Designing an antibody Fv against ribosomal protein bS20

Target, small ribosomal subunit protein bS20 from the FCB group: MVREPRSPSARTAGRERRFPRFEKRELPVPTLKASKKSLRQARQRRIRNKGAMSTMRGAIKRVRQAGDGESARAALSSAISIIDRTVRKGVLHANTGSRYKSRLSRHVQKLG

Starting heavy chain (HC) and light chain (LC), each numbered sequentially: VH: QVQLVQSGAEVKKPGASVKVSCKASGYTSTSDPFHWVRQAPGQGLEWIGKIYPKSGHTHFNQKFEDRATLTVDRSTSTVYMELSSLRSEDTAVYYCAKETPKGFDYWGQGTTVTVSS VL: DIQMTQSPSSLSASVGDRVTITCRTSGNDLDFIAWYQQKPGKAPKLLIYNTDDLADAVPSRFSGSGSGTDYTLTISSLQPEDFATYYCQHEFFDTYTFGGGTKVEIK

Backbone model:
Amino acid sequence: MVREPRSPSARTAGRERRFPRFEKRELPVPTLKASKKSLRQARQRRIRNKGAMSTMRGAIKRVRQAGDGESARAALSSAISIIDRTVRKGVLHANTGSRYKSRLSRHVQKLG
Amino acid sequence: QVQLVQSGAEVKKPGASVKVSCKASGYTSTSDPFHWVRQAPGQGLEWIGKIYPKSGHTHFNQKFEDRATLTVDRSTSTVYMELSSLRSEDTAVYYCAKETPKGFDYWGQGTTVTVSS
Amino acid sequence: DIQMTQSPSSLSASVGDRVTITCRTSGNDLDFIAWYQQKPGKAPKLLIYNTDDLADAVPSRFSGSGSGTDYTLTISSLQPEDFATYYCQHEFFDTYTFGGGTKVEIK
């Protein structure tokens, strides 16, 4: 599953997939050359997305592991920036980014 | 007050498709996503996918990506899940749920889908 | 591809007992863990979100904790109405995974 599986119609930010559910069907027997090119392109995109996801996971973890409000607020500022960047790259849906920021902000508020 | 009301029980043969509806009432935000979750008899919960109603954007459990389709009719506040190429293993109760920033706060009553040969 | 291992699969306890249910994730740890209660014939009900936040109208005897790969739901004093199956749920980048469930039976 791609974190943004070729889900379709909310594709207004950045490069997006235009054909939602029609284009999810698999070819029964693709040509070998076409299959290898398509597979390589998908792997390269997945590797780049994994890097962005790993960076964002680290930022979120640092917020949740901060032991006091001062440290948590500093980590939160960094996490918000990283989440926003991840959304701009098209790796993360904007609504998901907003949800993550809200959850992290609530966590930080509870620390004082 | 948000309520989710699902369509009635379905009996299908293997290889067929089923389309389940989930009508939201009590005014719901168009920015919050709706989810589909199923539960086979005696089994646990299994997430199928989600849809953002305003944009139609979807995400799926990899297991269902090739067989599930989620759509929305905003004029009737109704979300649909279609599952194709049905097998006996797809026999389950299918739930819709609405996610808020907290989690899956609102759930439909469930729709029993029976796939039998 | 997140795996959730929930334990125990079932337990029996008496009214007033402290009950602990655990959930282990396969190493993708955003700490976006939720817990749901499900009674027979009913849809699940959200109890805990964001690891340790109580959902609306949930009694304070329910609490969540954990970090990294290990998370717990605790019922501090089990009540007769707590007979149910409990599910943890993990979210990672718009992918959701439920644990296998824990059936709590009241002795």

Structures and outcomes were computed, not measured, so every binding verdict is a prediction drawn from a modeled interface.

Trial 1. The changes were HC Tyr52Gly in CDR-H2, LC Tyr49Gln in the framework and LC Phe92Trp in CDR-L3. The variant's affinity was estimated to be lower than that of the starting design. Neither molecule could be placed reliably on the target, so no contact could explain the result. The starting sequence remained the working design.

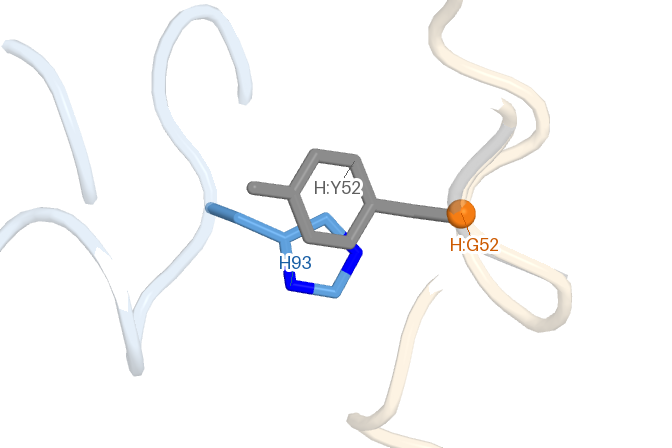
HC Tyr52Gly near target His93, with the old side chain gray, the new one orange and target residues blue, as in all close-ups. Each close-up shows one of several predicted models, with close polar atoms joined by dashes; only those that persist from model to model count as bonds in the text.

Trial 2. In the LC Phe32Tyr variant, altered in CDR-L1, predicted recognition of the target was poorer. The change added only a hydroxyl to the ring, but with the binding geometry uncertain before and after, its cost could not be traced. LC Phe32 stayed.

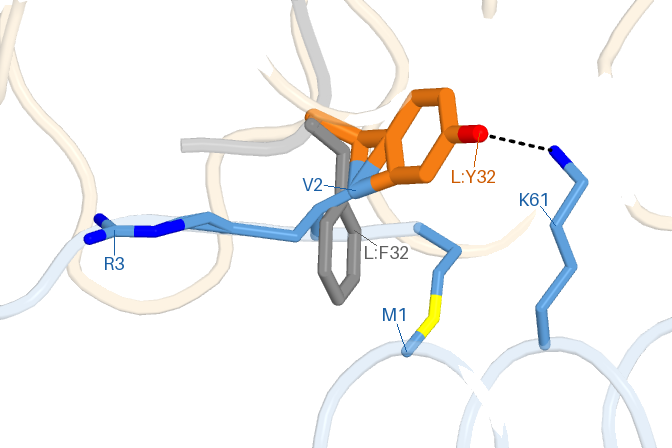
LC Phe32Tyr with target Met1, Val2, Arg3 and Lys61.

Trial 3. The binder bearing LC Asp31Thr in CDR-L1 and LC Asp53Val in CDR-L2 was predicted to underperform the working design. Again, neither had a dependable placement. Removing two negative charges may have weakened attraction to a target rich in arginine and lysine, though this inference rested on sequence alone. Both changes were dropped.

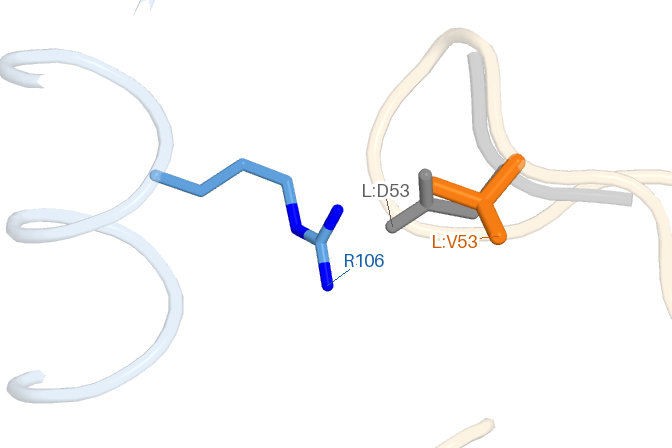
LC Asp53Val with target Arg106.

Trial 4. Modeling LC Leu30Met in CDR-L1 with LC Phe93Gly in CDR-L3 suggested far better binding. A well-defined complex appeared for the first time. LC Met30 lay against target Arg57, Ile60 and Tyr100, and the backbone of LC Gly93 hydrogen-bonded to that same tyrosine. Removing a bulky ring may have let CDR-L3 approach the helical surface, while flexible methionine adapted to it, but the two effects could not be separated. Both changes entered the working design.

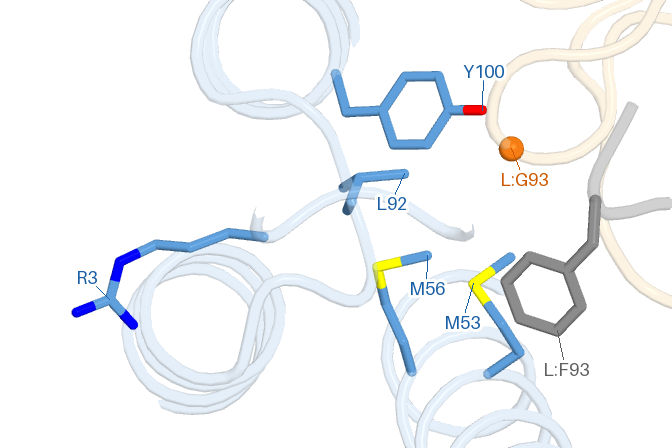
LC Phe93Gly with target Met53, Met56, Leu92 and Tyr100.

Trial 5. For HC Tyr52Phe, HC Lys102Asp in CDR-H3 and LC Phe92Asp, the computed verdict was strongly detrimental. LC Phe92 had rested on target Met53 and Arg57, whereas the aspartate made a backbone hydrogen bond with target Arg64. As the binder moved, HC residue 52 left target His93, Asn95 and Thr96 for Gln65 and Gly67, and the backbone bond of HC residue 102 switched from target Arg103 to Lys61. LC Asp53 also lost its salt bridge to target Arg106. Replacing a ring that covered nonpolar surface with a charge was a plausible cause, though it was not tested alone. Nothing was kept.

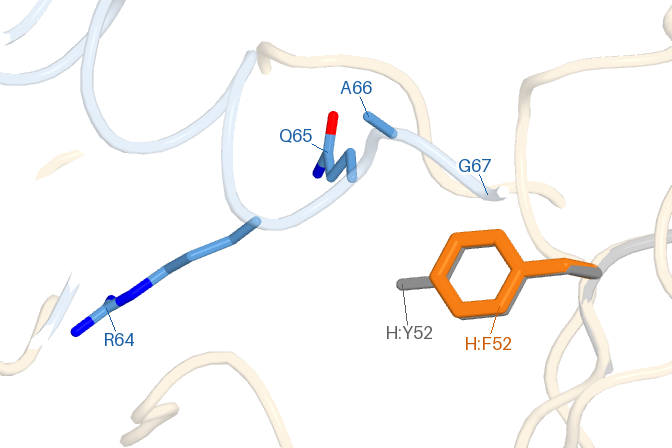
HC Tyr52Phe with target Arg64, Gln65, Ala66 and Gly67.

Trial 6. The set HC His57Ser in CDR-H2, HC Lys102Trp and LC Gly93Ile stood below the working design in predicted binding. HC residue 57 only grazed the target in either form. HC Trp102 leaned on target Arg106, replacing a backbone bond to Arg103. LC Ile93 kept the backbone bond to target Tyr100 and added packing against Met53 and Met56. However, the binder shifted, separating LC Met30 from target Tyr100 and LC Phe92 from target Met53. The larger side chains seemed to gain contacts at the expense of existing ones, and the set was discarded.

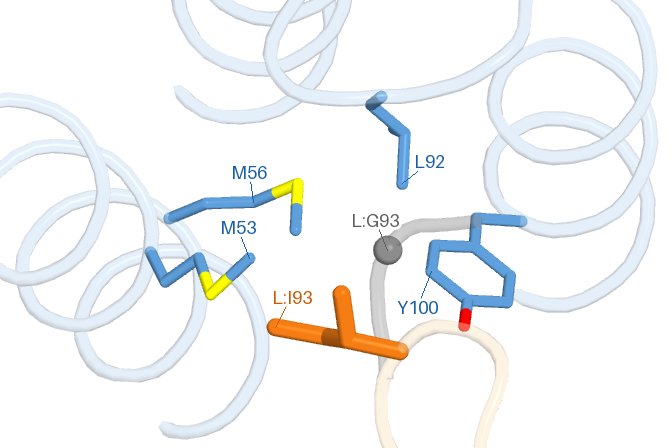
LC Gly93Ile with target Met53, Met56, Leu92 and Tyr100.

Trial 7. With HC Lys50Asp in CDR-H2, LC Asp29Tyr in CDR-L1 and LC Asp52Leu in CDR-L2, affinity was estimated to be far lower than that of the working design. Previously, HC Lys50 had sat near the like charge of target Arg99, LC Asp29 had brushed target Arg57 and Lys61, and LC Asp52 had formed a salt bridge with target Lys110. The variant had no trustworthy binding geometry. Losing two LC carboxylates may have outweighed any relief of repulsion at HC position 50. The working design stood.

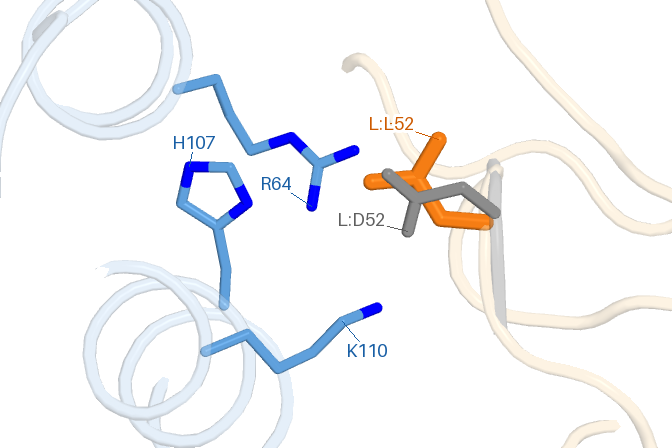
LC Asp52Leu with target Arg64, His107 and Lys110.

Trial 8. In the variant combining HC Tyr52Phe and HC Ser55Asp in CDR-H2 with HC Pro101Asp in CDR-H3, predicted recognition was better. HC Phe52 gave up the tyrosine's hydrogen bond to target Thr96 but still covered His93 and Asn95. HC Asp55 hydrogen-bonded to target His93, where serine had made no lasting contact. HC Asp101 retained the backbone bond to target Arg103 and added a hydrogen bond to Ser102. In the adjusted complex, HC Glu99 gained a salt bridge to target Arg103 and LC Glu91 a hydrogen bond to target Tyr100, while HC Ser31 and HC Lys102 lost backbone bonds. The added acids probably suited this basic surface, although no single change could be credited. All three were carried forward.

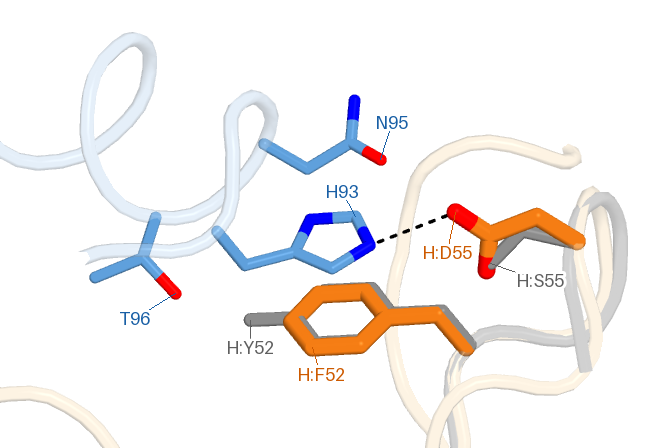
HC Tyr52Phe and HC Ser55Asp with target His93, Asn95 and Thr96.

Trial 9. The binder bearing LC Phe32Glu and, in CDR-L2, LC Asn50Trp was predicted to underperform the working design by a wide margin. LC Phe32 had nestled against target Ile60, Tyr100 and Arg103, while glutamate scarcely reached Ile60. LC Trp50 spread across that same patch, though it lost one of the asparagine's hydrogen bonds to target Arg64. Its broad packing did not rescue the variant. Even on a basic target, a carboxylate seemed a poor match for a nonpolar patch. Neither change was retained.

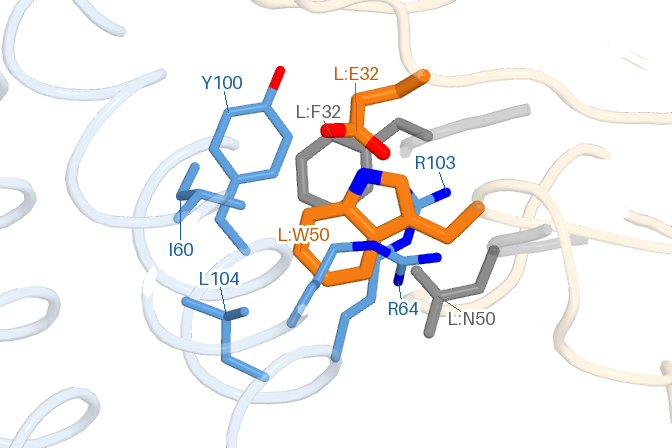
LC Asn50Trp and LC Phe32Glu with target Ile60, Arg64, Tyr100, Arg103 and Leu104.

Trial 10. For HC Ser31Pro in CDR-H1, HC Lys50Ser and LC Phe32Leu, the modeled verdict was severely detrimental. HC residue 31 stayed at the edge of target Asn95. HC Ser50 removed the like charge near target Arg99, but also the lysine's hydrogen bond to Thr96. LC Leu32 held only target Tyr100, letting go of Ile60 and Arg103, and HC Asp101 lost its bond to target Ser102. These losses may have added up, but their shares were unknown. The set was rejected.

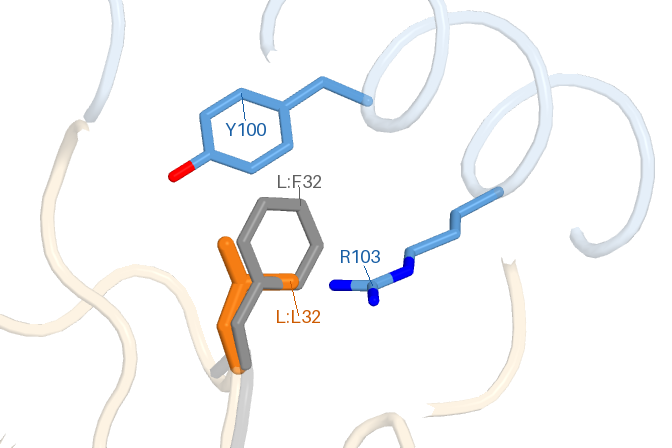
LC Phe32Leu with target Tyr100 and Arg103.

Trial 11. The pair HC Glu99Lys in CDR-H3 and LC Tyr96Phe in CDR-L3 stood far below the working design in predicted binding. HC Glu99 had formed salt bridges with target Arg99 and Arg103, and lysine put a positive charge beside both. LC Phe96 lacked the hydroxyl needed to keep the tyrosine's hydrogen bond to target Arg99. Both changes thus took partners from the same arginine, and turning attraction into repulsion was probably the greater cost. Neither was kept.

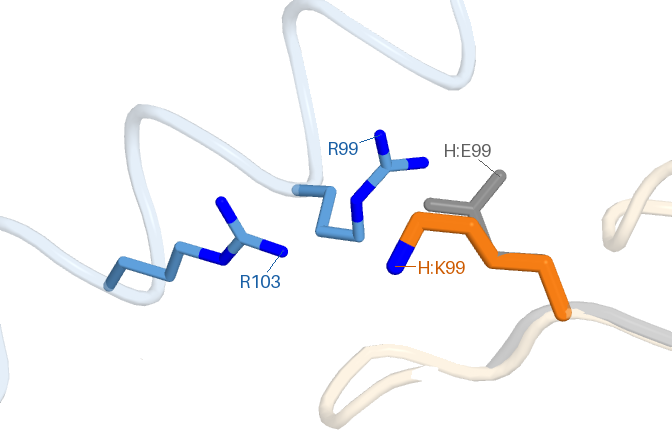
HC Glu99Lys with target Arg99 and Arg103.

Trial 12. With HC Ser29Phe alone, in CDR-H1, affinity was estimated to be higher than that of the working design. Neither side chain touched the target consistently, and as the binder shifted HC Asp101 lost its hydrogen bond to target Ser102. The contacts therefore did not explain the gain. Antibodies often bury a hydrophobic residue at this position, so support for the loop was one possibility. HC Phe29 joined the working design.

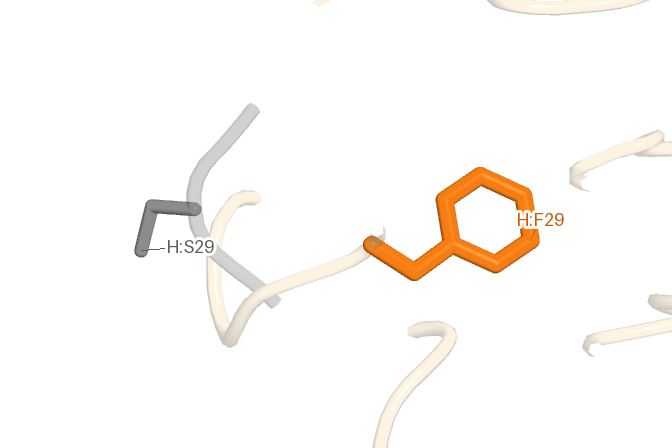
HC Ser29Phe, with no target residue near enough to be drawn.

Trial 13. In the HC Phe52Arg variant, modeled recognition of the target was poorer. Phenylalanine had covered target His93 and Asn95. Arginine stayed against Asn95 and hydrogen-bonded to it but no longer packed against His93, which also lost its bond from HC Asp55. New hydrogen bonds from HC Lys50, HC Asp101 and HC Lys102 did not compensate. This single change suggested that the site preferred nonpolar packing to another positive charge. HC Phe52 stayed.

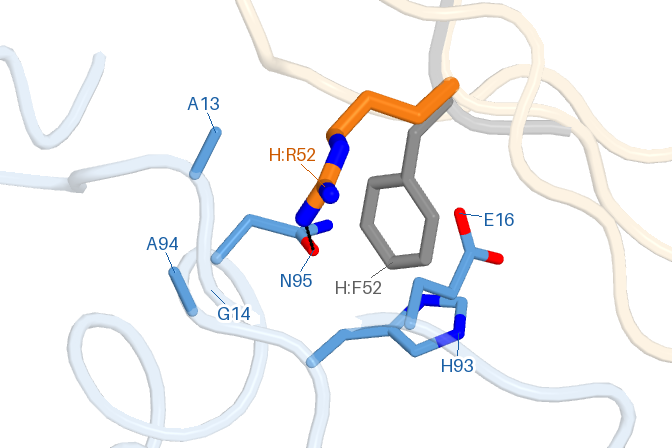
HC Phe52Arg with target Glu16, His93, Ala94 and Asn95.

Trial 14. The binder bearing HC Asp55Ser and LC Phe32Leu was predicted to perform like the working design. It sat on the target quite differently, however. HC residue 55 exchanged its hydrogen bond to target His93 for one to the backbone of Gly67. LC Leu32 lay on target Arg57, where phenylalanine had engaged Ile60, Arg64, Tyr100 and Arg103. Leucine was thus tolerated in another arrangement, which cautioned against blaming it alone for trial 10. The working design was left as it was.

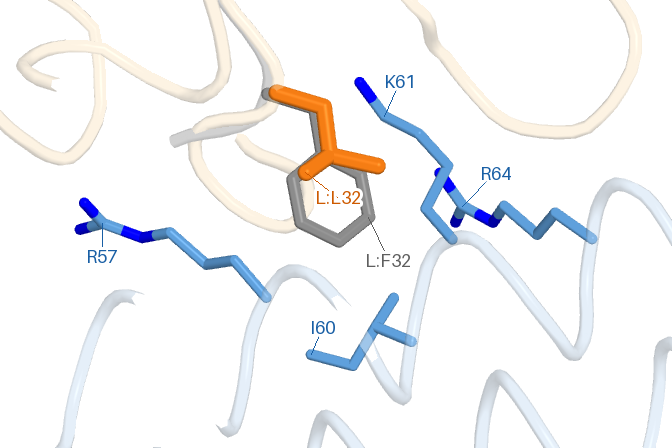
LC Phe32Leu with target Arg57, Ile60, Lys61 and Arg64.

Trial 15. Modeling HC Phe52Leu with LC Gly93Ser suggested essentially unchanged binding. Leucine covered target His93 and Asn95 as phenylalanine had, implying that a nonpolar side chain could serve there without being aromatic. LC Ser93 preserved the backbone bond to target Tyr100 and added contact with Met53, apparently being small enough to spare its neighbors' packing. With no clear gain, the pair was not adopted.

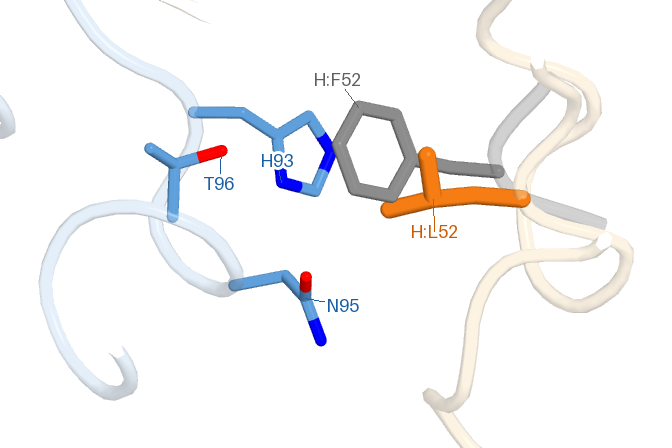
HC Phe52Leu with target His93, Asn95 and Thr96.

Trial 16. For HC Ser31Leu, HC Gly56Tyr and HC Thr100Pro, one in each HC CDR, the computed verdict was inconsequential. HC Leu31 lost the serine's side-chain hydrogen bond to target Asn95 but kept the backbone one. HC residue 56 had no persistent partner in either form, and HC residue 100 still only skimmed target Arg99. These side chains seemed peripheral, and the changes were set aside.

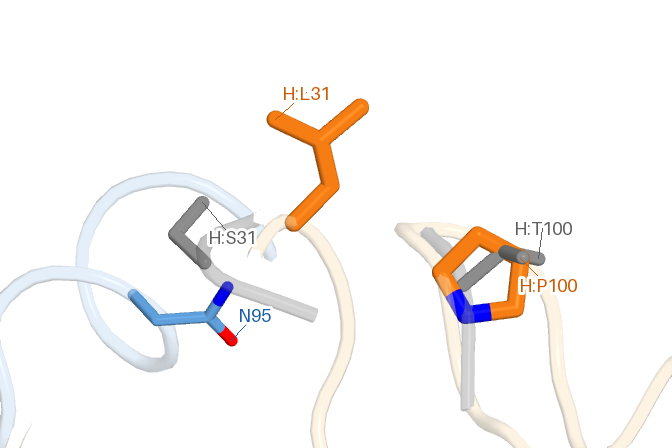
HC Ser31Leu and HC Thr100Pro with target Asn95.

Trial 17. The CDR-L1 pair LC Met30Phe and LC Asp31Ile stood above the working design in predicted binding. LC Met30 had lain against target Ile60 and Tyr100, yet phenylalanine found no stable contact. Instead, LC Ile31 settled onto target Arg57, Ile60 and Lys61, whereas aspartate had leaned on Arg64. LC Asp29 gained a backbone bond to target Arg57 and packing against Lys61, and HC Asp101 recovered its bond to target Ser102. The loop appeared to have reseated, with isoleucine suiting target Ile60 and the hydrocarbon stems of its basic neighbors. Both changes were kept, their separate contributions unresolved.

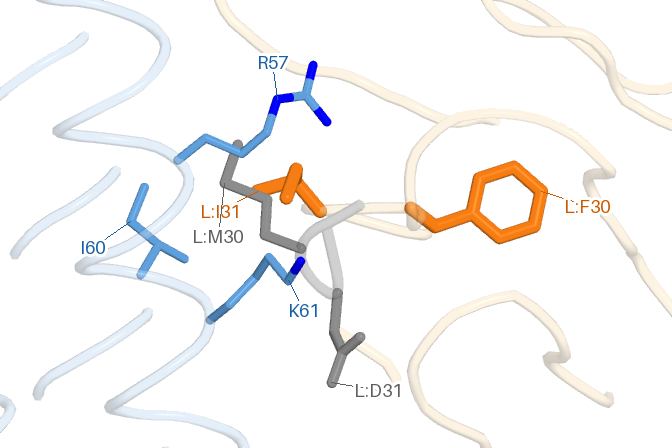
LC Asp31Ile and LC Met30Phe with target Arg57, Ile60 and Lys61.

Trial 18. With HC Ser31Gly and LC Asn50Pro, affinity was estimated to be lower than that of the working design. HC Gly31 lost the backbone bond to target Asn95. LC Asn50 had hydrogen-bonded to target Arg64 and the backbone of Arg103, and proline, lacking a polar side chain, kept neither bond. Salt bridges from LC Asp53 to target Arg106 and from LC Asp94 to target Arg99 also broke, although HC Asp101 gained one to target Arg106. The thinner polar network probably accounted for the decline, and the pair was dropped.

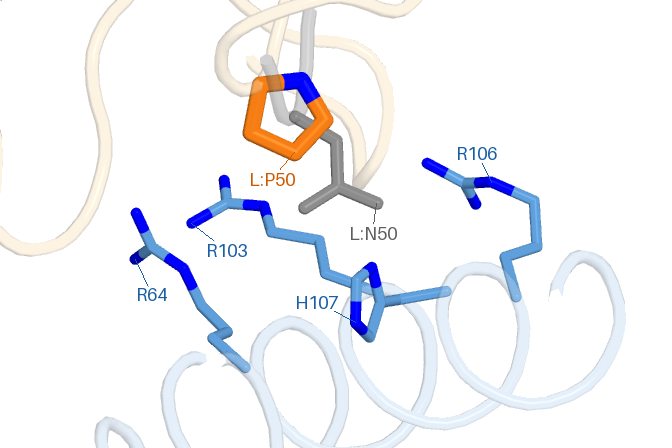
LC Asn50Pro with target Arg64, Arg103, Arg106 and His107.

The best design overall came from trial 17 and was predicted to bind far better than the start, with a confidently modeled interface. It carried HC Ser29Phe, Tyr52Phe, Ser55Asp and Pro101Asp, together with LC Leu30Phe (by way of methionine), Asp31Ile and Phe93Gly.

Final sequences: VH: QVQLVQSGAEVKKPGASVKVSCKASGYTFTSDPFHWVRQAPGQGLEWIGKIFPKDGHTHFNQKFEDRATLTVDRSTSTVYMELSSLRSEDTAVYYCAKETDKGFDYWGQGTTVTVSS VL: DIQMTQSPSSLSASVGDRVTITCRTSGNDFIFIAWYQQKPGKAPKLLIYNTDDLADAVPSRFSGSGSGTDYTLTISSLQPEDFATYYCQHEFGDTYTFGGGTKVEIK

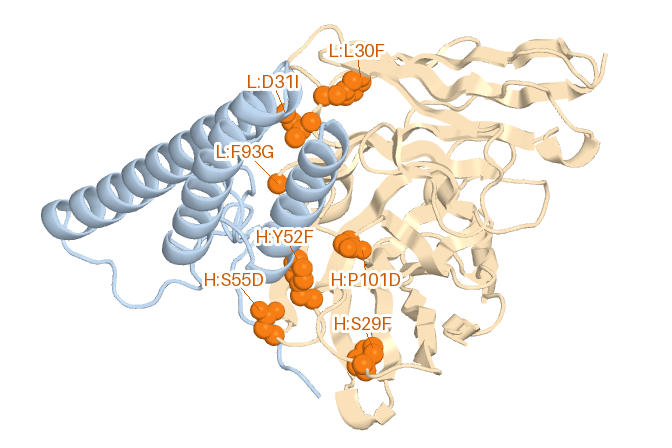
The whole final complex, with the target pale blue, the binder pale orange and side chains that differ from the start as orange spheres.

The predictions favored nonpolar packing on the target's helices, surrounded by acidic and polar partners. LC Ile31, Phe32 and Phe92 covered the patch around target Met53, Met56, Ile60 and Tyr100. A small residue at LC position 93, glycine or serine, suited the backbone bond to target Tyr100. HC position 52 favored a nonpolar side chain, phenylalanine or leucine, against target His93 and Asn95, with HC Asp55 hydrogen-bonding alongside. Away from the interface, HC position 29 favored phenylalanine over serine.

The favored design also matched the target's positive charges. HC Glu99, LC Glu91 and LC Asp94 formed salt bridges around target Arg99 and Arg103, LC Asp52 and Asp53 served target Arg106 and Lys110, and LC Asp29 paired with target Lys61. LC Asn50, LC Tyr96 and HC Asp101 supplied hydrogen bonds.

The predictions argued most directly against arginine at HC position 52. With less certainty, because the changes came in groups, they also disfavored a positive charge at HC position 99, acids at LC positions 32 and 92, bulk at LC position 93, and loss of the asparagine or aspartates at LC positions 50, 52 and 53.